Researcher: The target is the phage gp6-like head-tail connector protein from Snodgrassella alvi.

Target sequence: MSIVALSEVKQHLRYDDSESDVILELYINAAEAFIKKYLNQTDVDLSNIAIKQAALLLIGHWDADRNGGSSELPNGQHLPSAVLALLEPFRMPLVV

Starting minibinder: SEEQDFLLIFNEFIQKKLGKEVTPITEEQFDKILEILKKKGDISRKEIEKIIGAKVSSLRYQLIITFAKLWLSIFQ

The two are predicted to dock like this:
Amino acid sequence: MSIVALSEVKQHLRYDDSESDVILELYINAAEAFIKKYLNQTDVDLSNIAIKQAALLLIGHWDADRNGGSSELPNGQHLPSAVLALLEPFRMPLVV
Amino acid sequence: SEEQDFLLIFNEFIQKKLGKEVTPITEEQFDKILEILKKKGDISRKEIEKIIGAKVSSLRYQLIITFAKLWLSIFQ
């Protein structure tokens, strides 16, 4: 069971064909893995609407980056603020 | 490690989508792909084929590039 369905992602990003389906599925798998790790706990309900919305925003961020063509300086610590805000209530605290 | 876990997820995804006969990318091979991507901002299918030692379909190439850029966004 994935964190979000492909159809949900396509509706969110307004895709109306199947040309990007496999890439979007890669993003779904990556977003689920990332969010599970970021929350750092095993008992969180991934079907929660806020967590699903965070996944959709994260996938959209990655998809826009792929399509936008910024050439540069990958920064692995940059998450959109909306994603962080949605996930924060569910996060197990980590040492800074 | 997180990086190794992420690569494992990618390799399992590739085998699910492209067939179990597709050989997983090793950590060493993936590091070489990342190095070229960091230096040049891009990597060609031919360059990936040289690193892997095998032909790479257009779909697999797109998935590898997408994952590598995503990996850099997450970990670098």

Modeller: Every structure and binding effect here is computed, not measured.

Researcher: In the binder's first helix, E2 touches target K37, and F13 touches target V22, E25 and L26. F67, in its fourth helix, also meets target L26. Do E2Q, F13Y and F67V improve binding?

Modeller: No, predicted binding is far worse. No reliable bound arrangement emerges, so contacts cannot show which substitution matters.

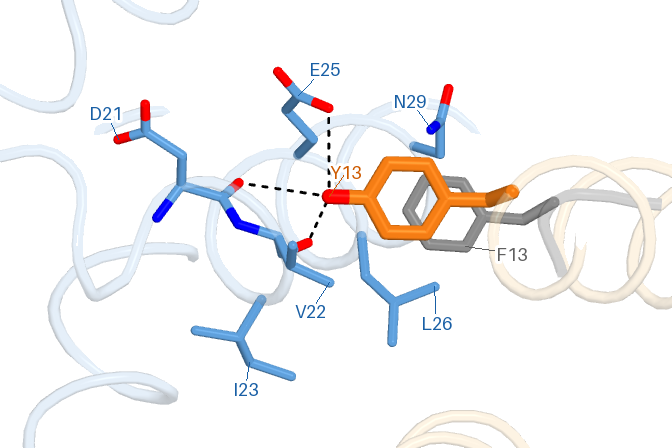
F13Y near target V22, E25 and L26, with the old side chain gray, the new one orange and target residues blue. Each close-up shows one of several predicted models, with close polar atoms joined by dashes; the description keeps to bonds found in a majority of the models.

Researcher: Binder K17 forms a salt bridge with target E25, L70 rests against target Y27 and W62, and F75 has no stable contact. Would K17R, L70F and F75T give a firmer hold?

Modeller: No, a much weaker one is predicted, with no dependable docking. Phenylalanine may crowd the target's aromatic rings, though the other substitutions could contribute.

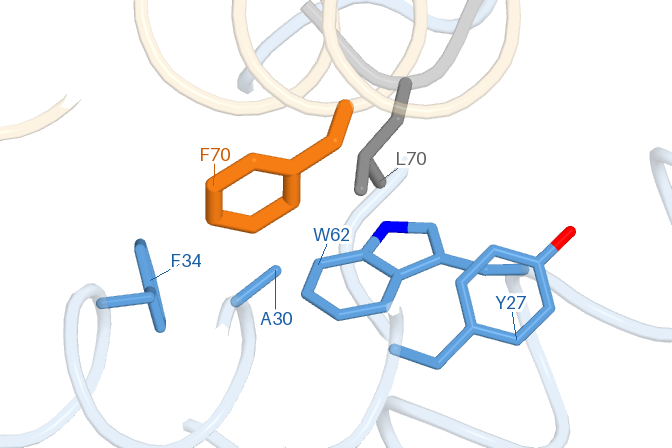
L70F among target Y27, A30, F34 and W62.

Researcher: Is binding preserved with F6M and L70W? Binder F6 covers target A30 and A33, while L70 meets target Y27 and W62.

Modeller: No, it is predicted to fall sharply, and the binder's placement is uncertain. A second large ring at position 70 suggests limited room there.

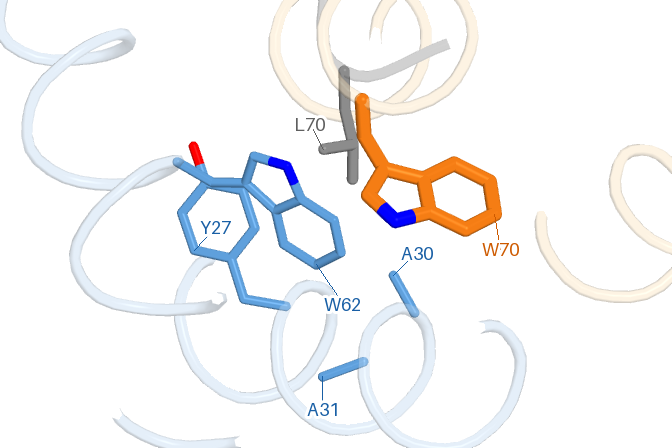
L70W beside target Y27, A30, A31 and W62.

Researcher: Binder F10 and F13 both lean on target L26. Do F10M and F13L improve binding?

Modeller: No, computed binding is far worse, without a convincing complex. These side chains remain hydrophobic but may not replace the rings' broad surfaces.

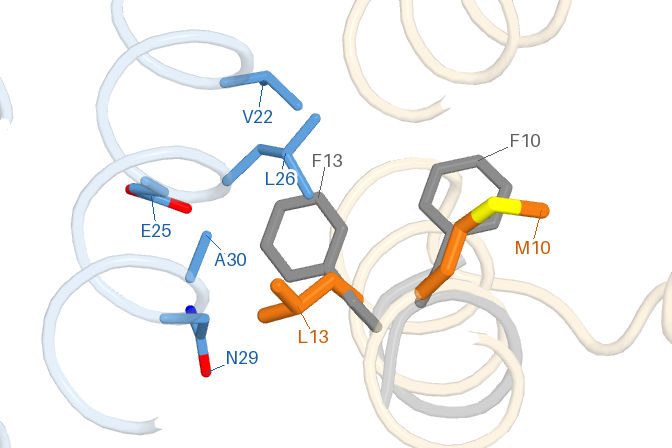
F10M and F13L, overlaid on the earlier pose, near target V22, E25 and L26.

Researcher: Binder E2 touches target K37, and I9 grazes target A33. Would E2D with I9V hold more firmly?

Modeller: Yes, more firmly in the prediction, and this design becomes the current lead. D2 forms a salt bridge with target K37, and V9 nestles against target N29 and A33, although binder L63 leaves target I23. Shorter side chains may fit better here, but neither substitution is isolated.

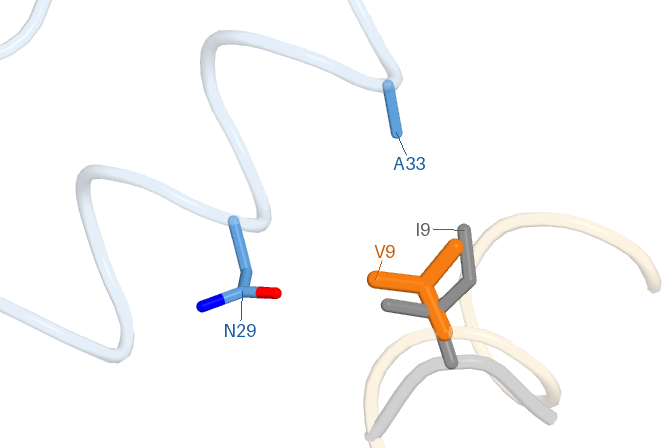
I9V beside target N29 and A33.

Researcher: Binder F6 now touches target A30, A33 and F34, L70 meets target Y27 and W62, and L72 meets target L73. Is binding preserved with F6M, L70I and L72I?

Modeller: Preserved and improved, as modelled, so all three join the current lead. M6 keeps target A33 and F34, I70 adds target A30, and I72 only brushes target L73. Binder S73 gains a hydrogen bond to target W62, while V9 and T66 lose target N29 and I23, respectively. Isoleucine may suit a space too tight for rings. Since F6M is accommodated here, L70W looks the likelier cause of that earlier loss.

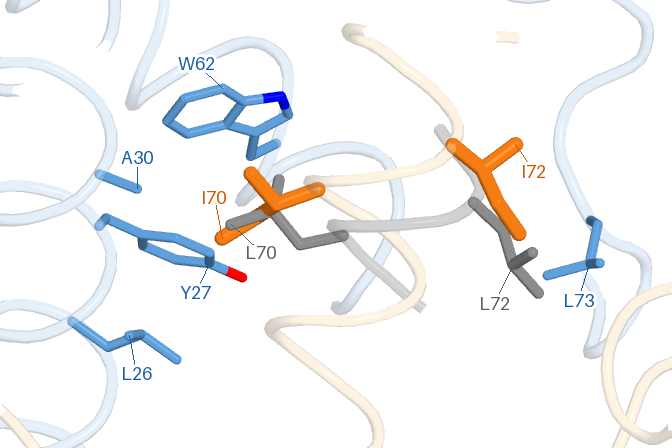
L70I and L72I with target Y27, A30, W62 and L73.

Researcher: Binder K38 skims target L73, K69 skims target D65, and I74 sits against target F34 and W62. Do K38L, K69R and I74L improve binding?

Modeller: No, the prediction is roughly neutral, so the current lead stays. L38 and L74 keep the same contacts. R69 forms a salt bridge with target D65, perhaps offset by the cost of taking charges out of water.

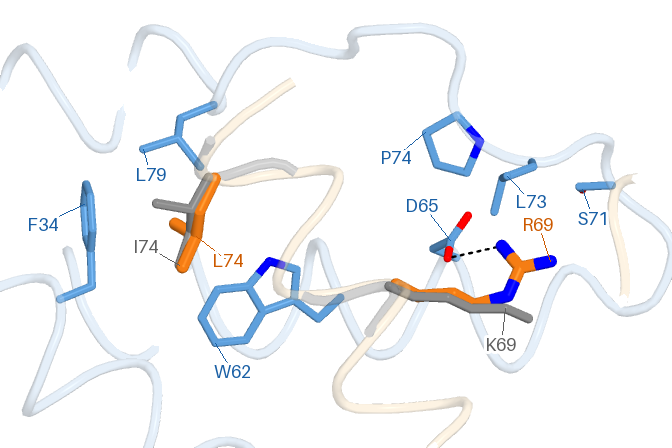
I74L and K69R with target F34, W62 and D65.

Researcher: Binder L37 and G41 lightly touch target L73 and S71, respectively, and S73 hydrogen-bonds to target W62. Would L37F, G41Y and S73R tighten the hold?

Modeller: No, the predicted hold is far weaker, with no trustworthy placement. All three add bulk, so crowding is plausible.

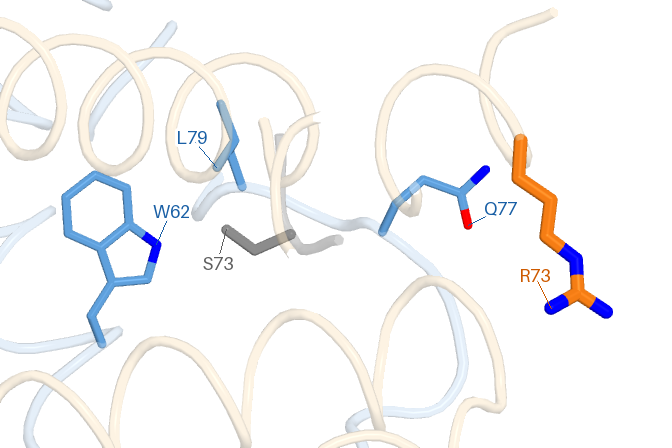
S73R, overlaid on the earlier pose, near target W62, Q77 and L79.

Researcher: Binder F10 rests on target L26, and K38 grazes target L73. Is binding preserved with F10Y and K38E?

Modeller: Yes, predicted binding is essentially preserved, and neither is kept. Y10 still covers target L26, E38 has no lasting contact, and binder V9 regains target N29. Either ring apparently serves at position 10.

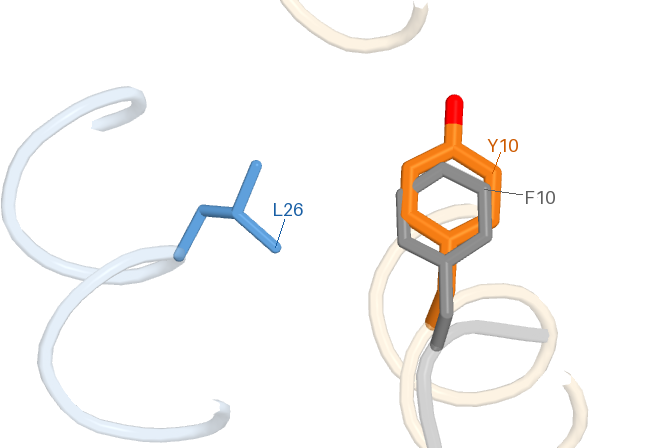
F10Y beside target L26.

Researcher: Binder L59 and L63 both touch target V22, and L63 also reaches target L26. Do L59I and L63F improve binding?

Modeller: No, modelled binding is much worse. I59 loses steady contact, and F63 trades target L26 for I23. Binder Q62 settles against target I23, while F13 loses target N29. Shape seems to matter here as well as hydrophobicity.

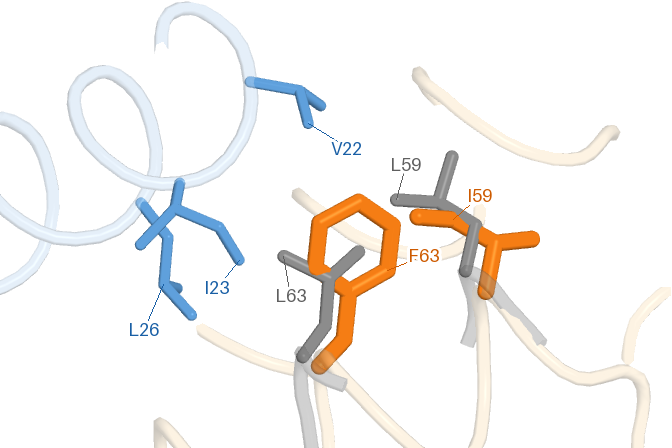
L59I and L63F with target V22, I23 and L26.

Researcher: Binder Q15 and I48 have no stable target contacts, and Q62 brushes target I23. Would Q15R, I48V and Q62E hold more firmly?

Modeller: No, about as firmly in the prediction, leaving the current lead unchanged. E62 lies against target I23, which offers its charge no partner. The other two still make no steady contact.

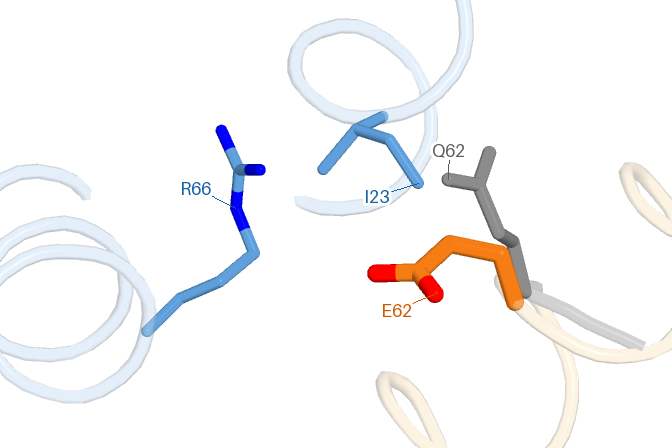
Q62E near target I23 and R66.

Researcher: Is binding preserved with Q62E, I74L and Q76H? Binder Q62 skims target I23, I74 meets target F34 and W62, and terminal Q76 has no steady partner.

Modeller: Yes, computed binding is essentially unchanged, and none is carried forward. E62 rests on target I23, L74 keeps both aromatic partners, and H76 reaches target Q77 and H78. Binder V9 and T66 regain target N29 and I23. These extra contacts apparently add little.

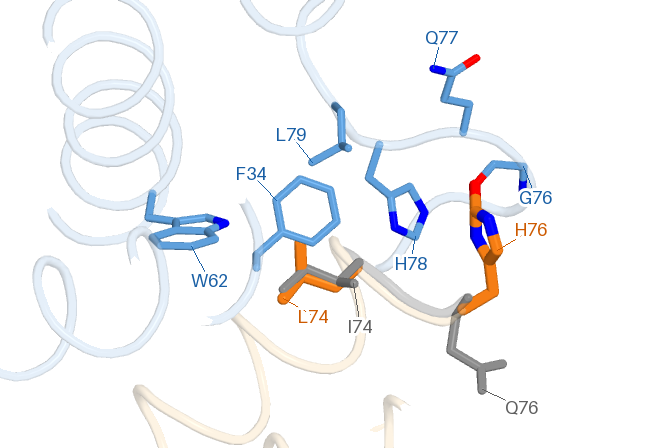
I74L and Q76H with target F34, W62, Q77 and H78.

Researcher: Binder D2 pairs with target K37, F13 covers target E25, L26 and N29, and L59 touches target V22. Do D2E, F13M and L59S improve binding?

Modeller: No, predicted binding is far worse, and no reliable complex forms. The starting design docks with E2, so lost hydrophobic packing at 13 or 59 seems the likelier cause.

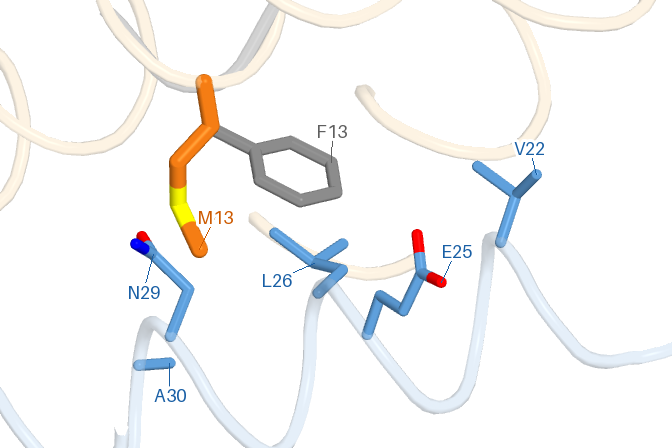
F13M, overlaid on the earlier pose, near target E25, L26 and N29.

Researcher: Binder L37 grazes target L73, Q62 grazes target I23, and I74 contacts target F34 and W62. Would L37I, Q62E and I74L strengthen the hold?

Modeller: No, the expected hold is about the same, and the current lead stands. I37 and E62 sit more fully against those partners, L74 keeps its contacts, and binder V9 regains target N29. Position 74 seems to accept either isomer.

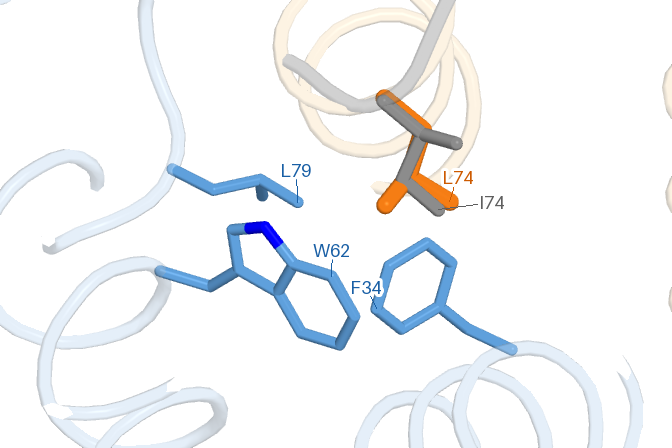
I74L beside target F34, W62 and L79.

Researcher: Is binding preserved with F13N and L59K, where binder F13 covers target E25, L26 and N29, and L59 meets target V22?

Modeller: No, it is greatly reduced in the prediction. N13 only brushes target E25 and L26, and K59 has no stable contact. Despite some new packing elsewhere, binder D2 and D5 lose their salt bridges to target K37, and M6 leaves target A33. Polar side chains probably suit this largely hydrophobic patch poorly.

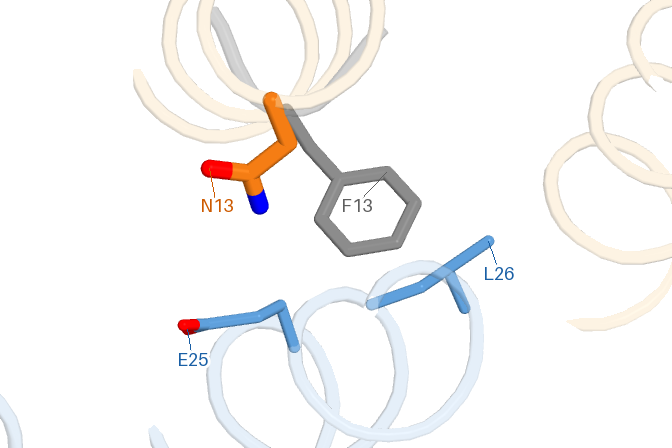
F13N near target E25 and L26, with the earlier binder overlaid on the new pose.

Researcher: Binder F10 covers target L26, L37 skims target L73, and S73 hydrogen-bonds to target W62. Do F10S, L37A and S73D improve binding?

Modeller: No, computed binding is far worse. D73 hydrogen-bonds to target H61 and W62, but S10 and A37 make no steady contact, and binder L59 leaves target V22. Losing the ring at position 10 may outweigh the polar gain.

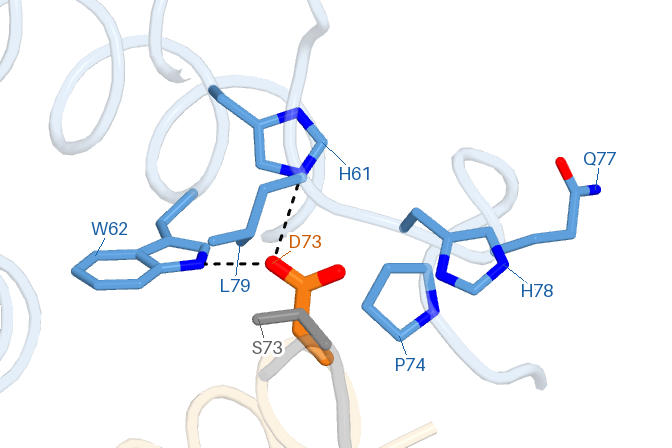
S73D near target H61 and W62.

Researcher: Binder V9 sits against target A33, and F13 against target E25, L26 and N29. Would V9L with F13L hold more firmly?

Modeller: No, far less firmly, as modelled. L9 merely grazes target N29, while L13 keeps only target E25 and L26. Binder F67 gains target L26, but L63 loses it, M6 loses target A33, and D5 loses its salt bridge to target K37. More bulk at 9 and less at 13 may shift the first helix.

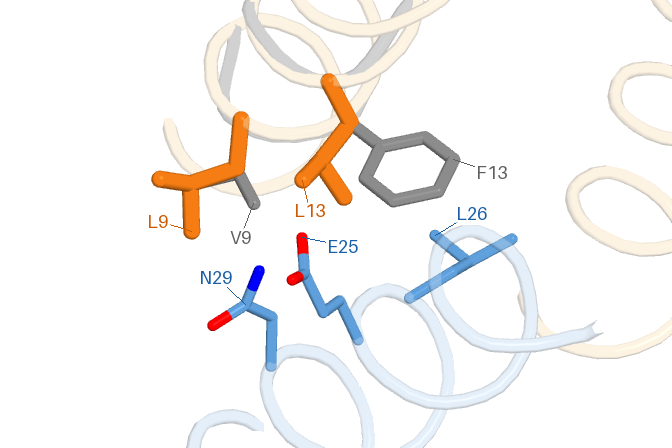
V9L and F13L near target E25, L26 and N29, with the earlier binder overlaid on the new pose.

Researcher: Which design comes out best overall?

Modeller: The one carrying E2D, F6M, I9V, L70I and L72I, which is predicted to bind better than the start, with a confidently modelled interface.

Final sequence: SDEQDMLLVFNEFIQKKLGKEVTPITEEQFDKILEILKKKGDISRKEIEKIIGAKVSSLRYQLIITFAKIWISIFQ

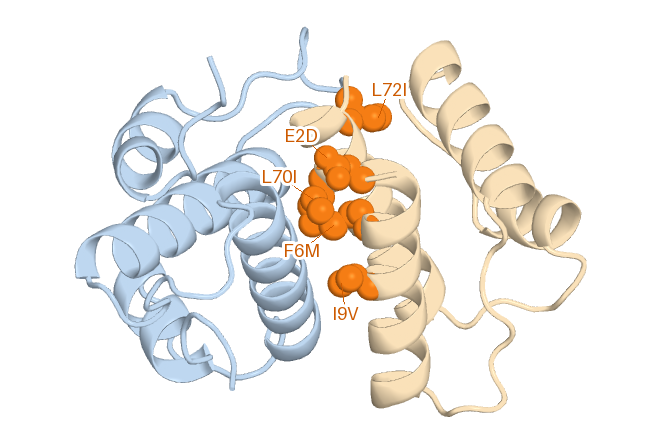
The final complex, with the target pale blue, the binder pale orange and side chains differing from the start as orange spheres.

Researcher: What does this target want from a binder?

Modeller: The predictions favor closely fitted hydrophobic faces on the binder's first and fourth helices. That means aromatic rings at 10 and 13 over target L26, leucines at 59 and 63 against target V22, and T66 against target L26 and Y27. Binder M6 and a compact V9 cover target A33. Branched aliphatic side chains suit the target's aromatics, with isoleucine at 70 against Y27 and W62, and isoleucine or leucine at 74 against F34 and W62. Around this core, binder D2 and D5 pair with target K37, K17 pairs with target E25, and S73 hydrogen-bonds to target W62.

The substitutions come in groups, so individual preferences remain inferences. Still, the predictions disfavor every design that replaces binder F13 or L59, removes the ring at 10, or puts a ring at 70, and extra contacts at the edges bring no clear gain.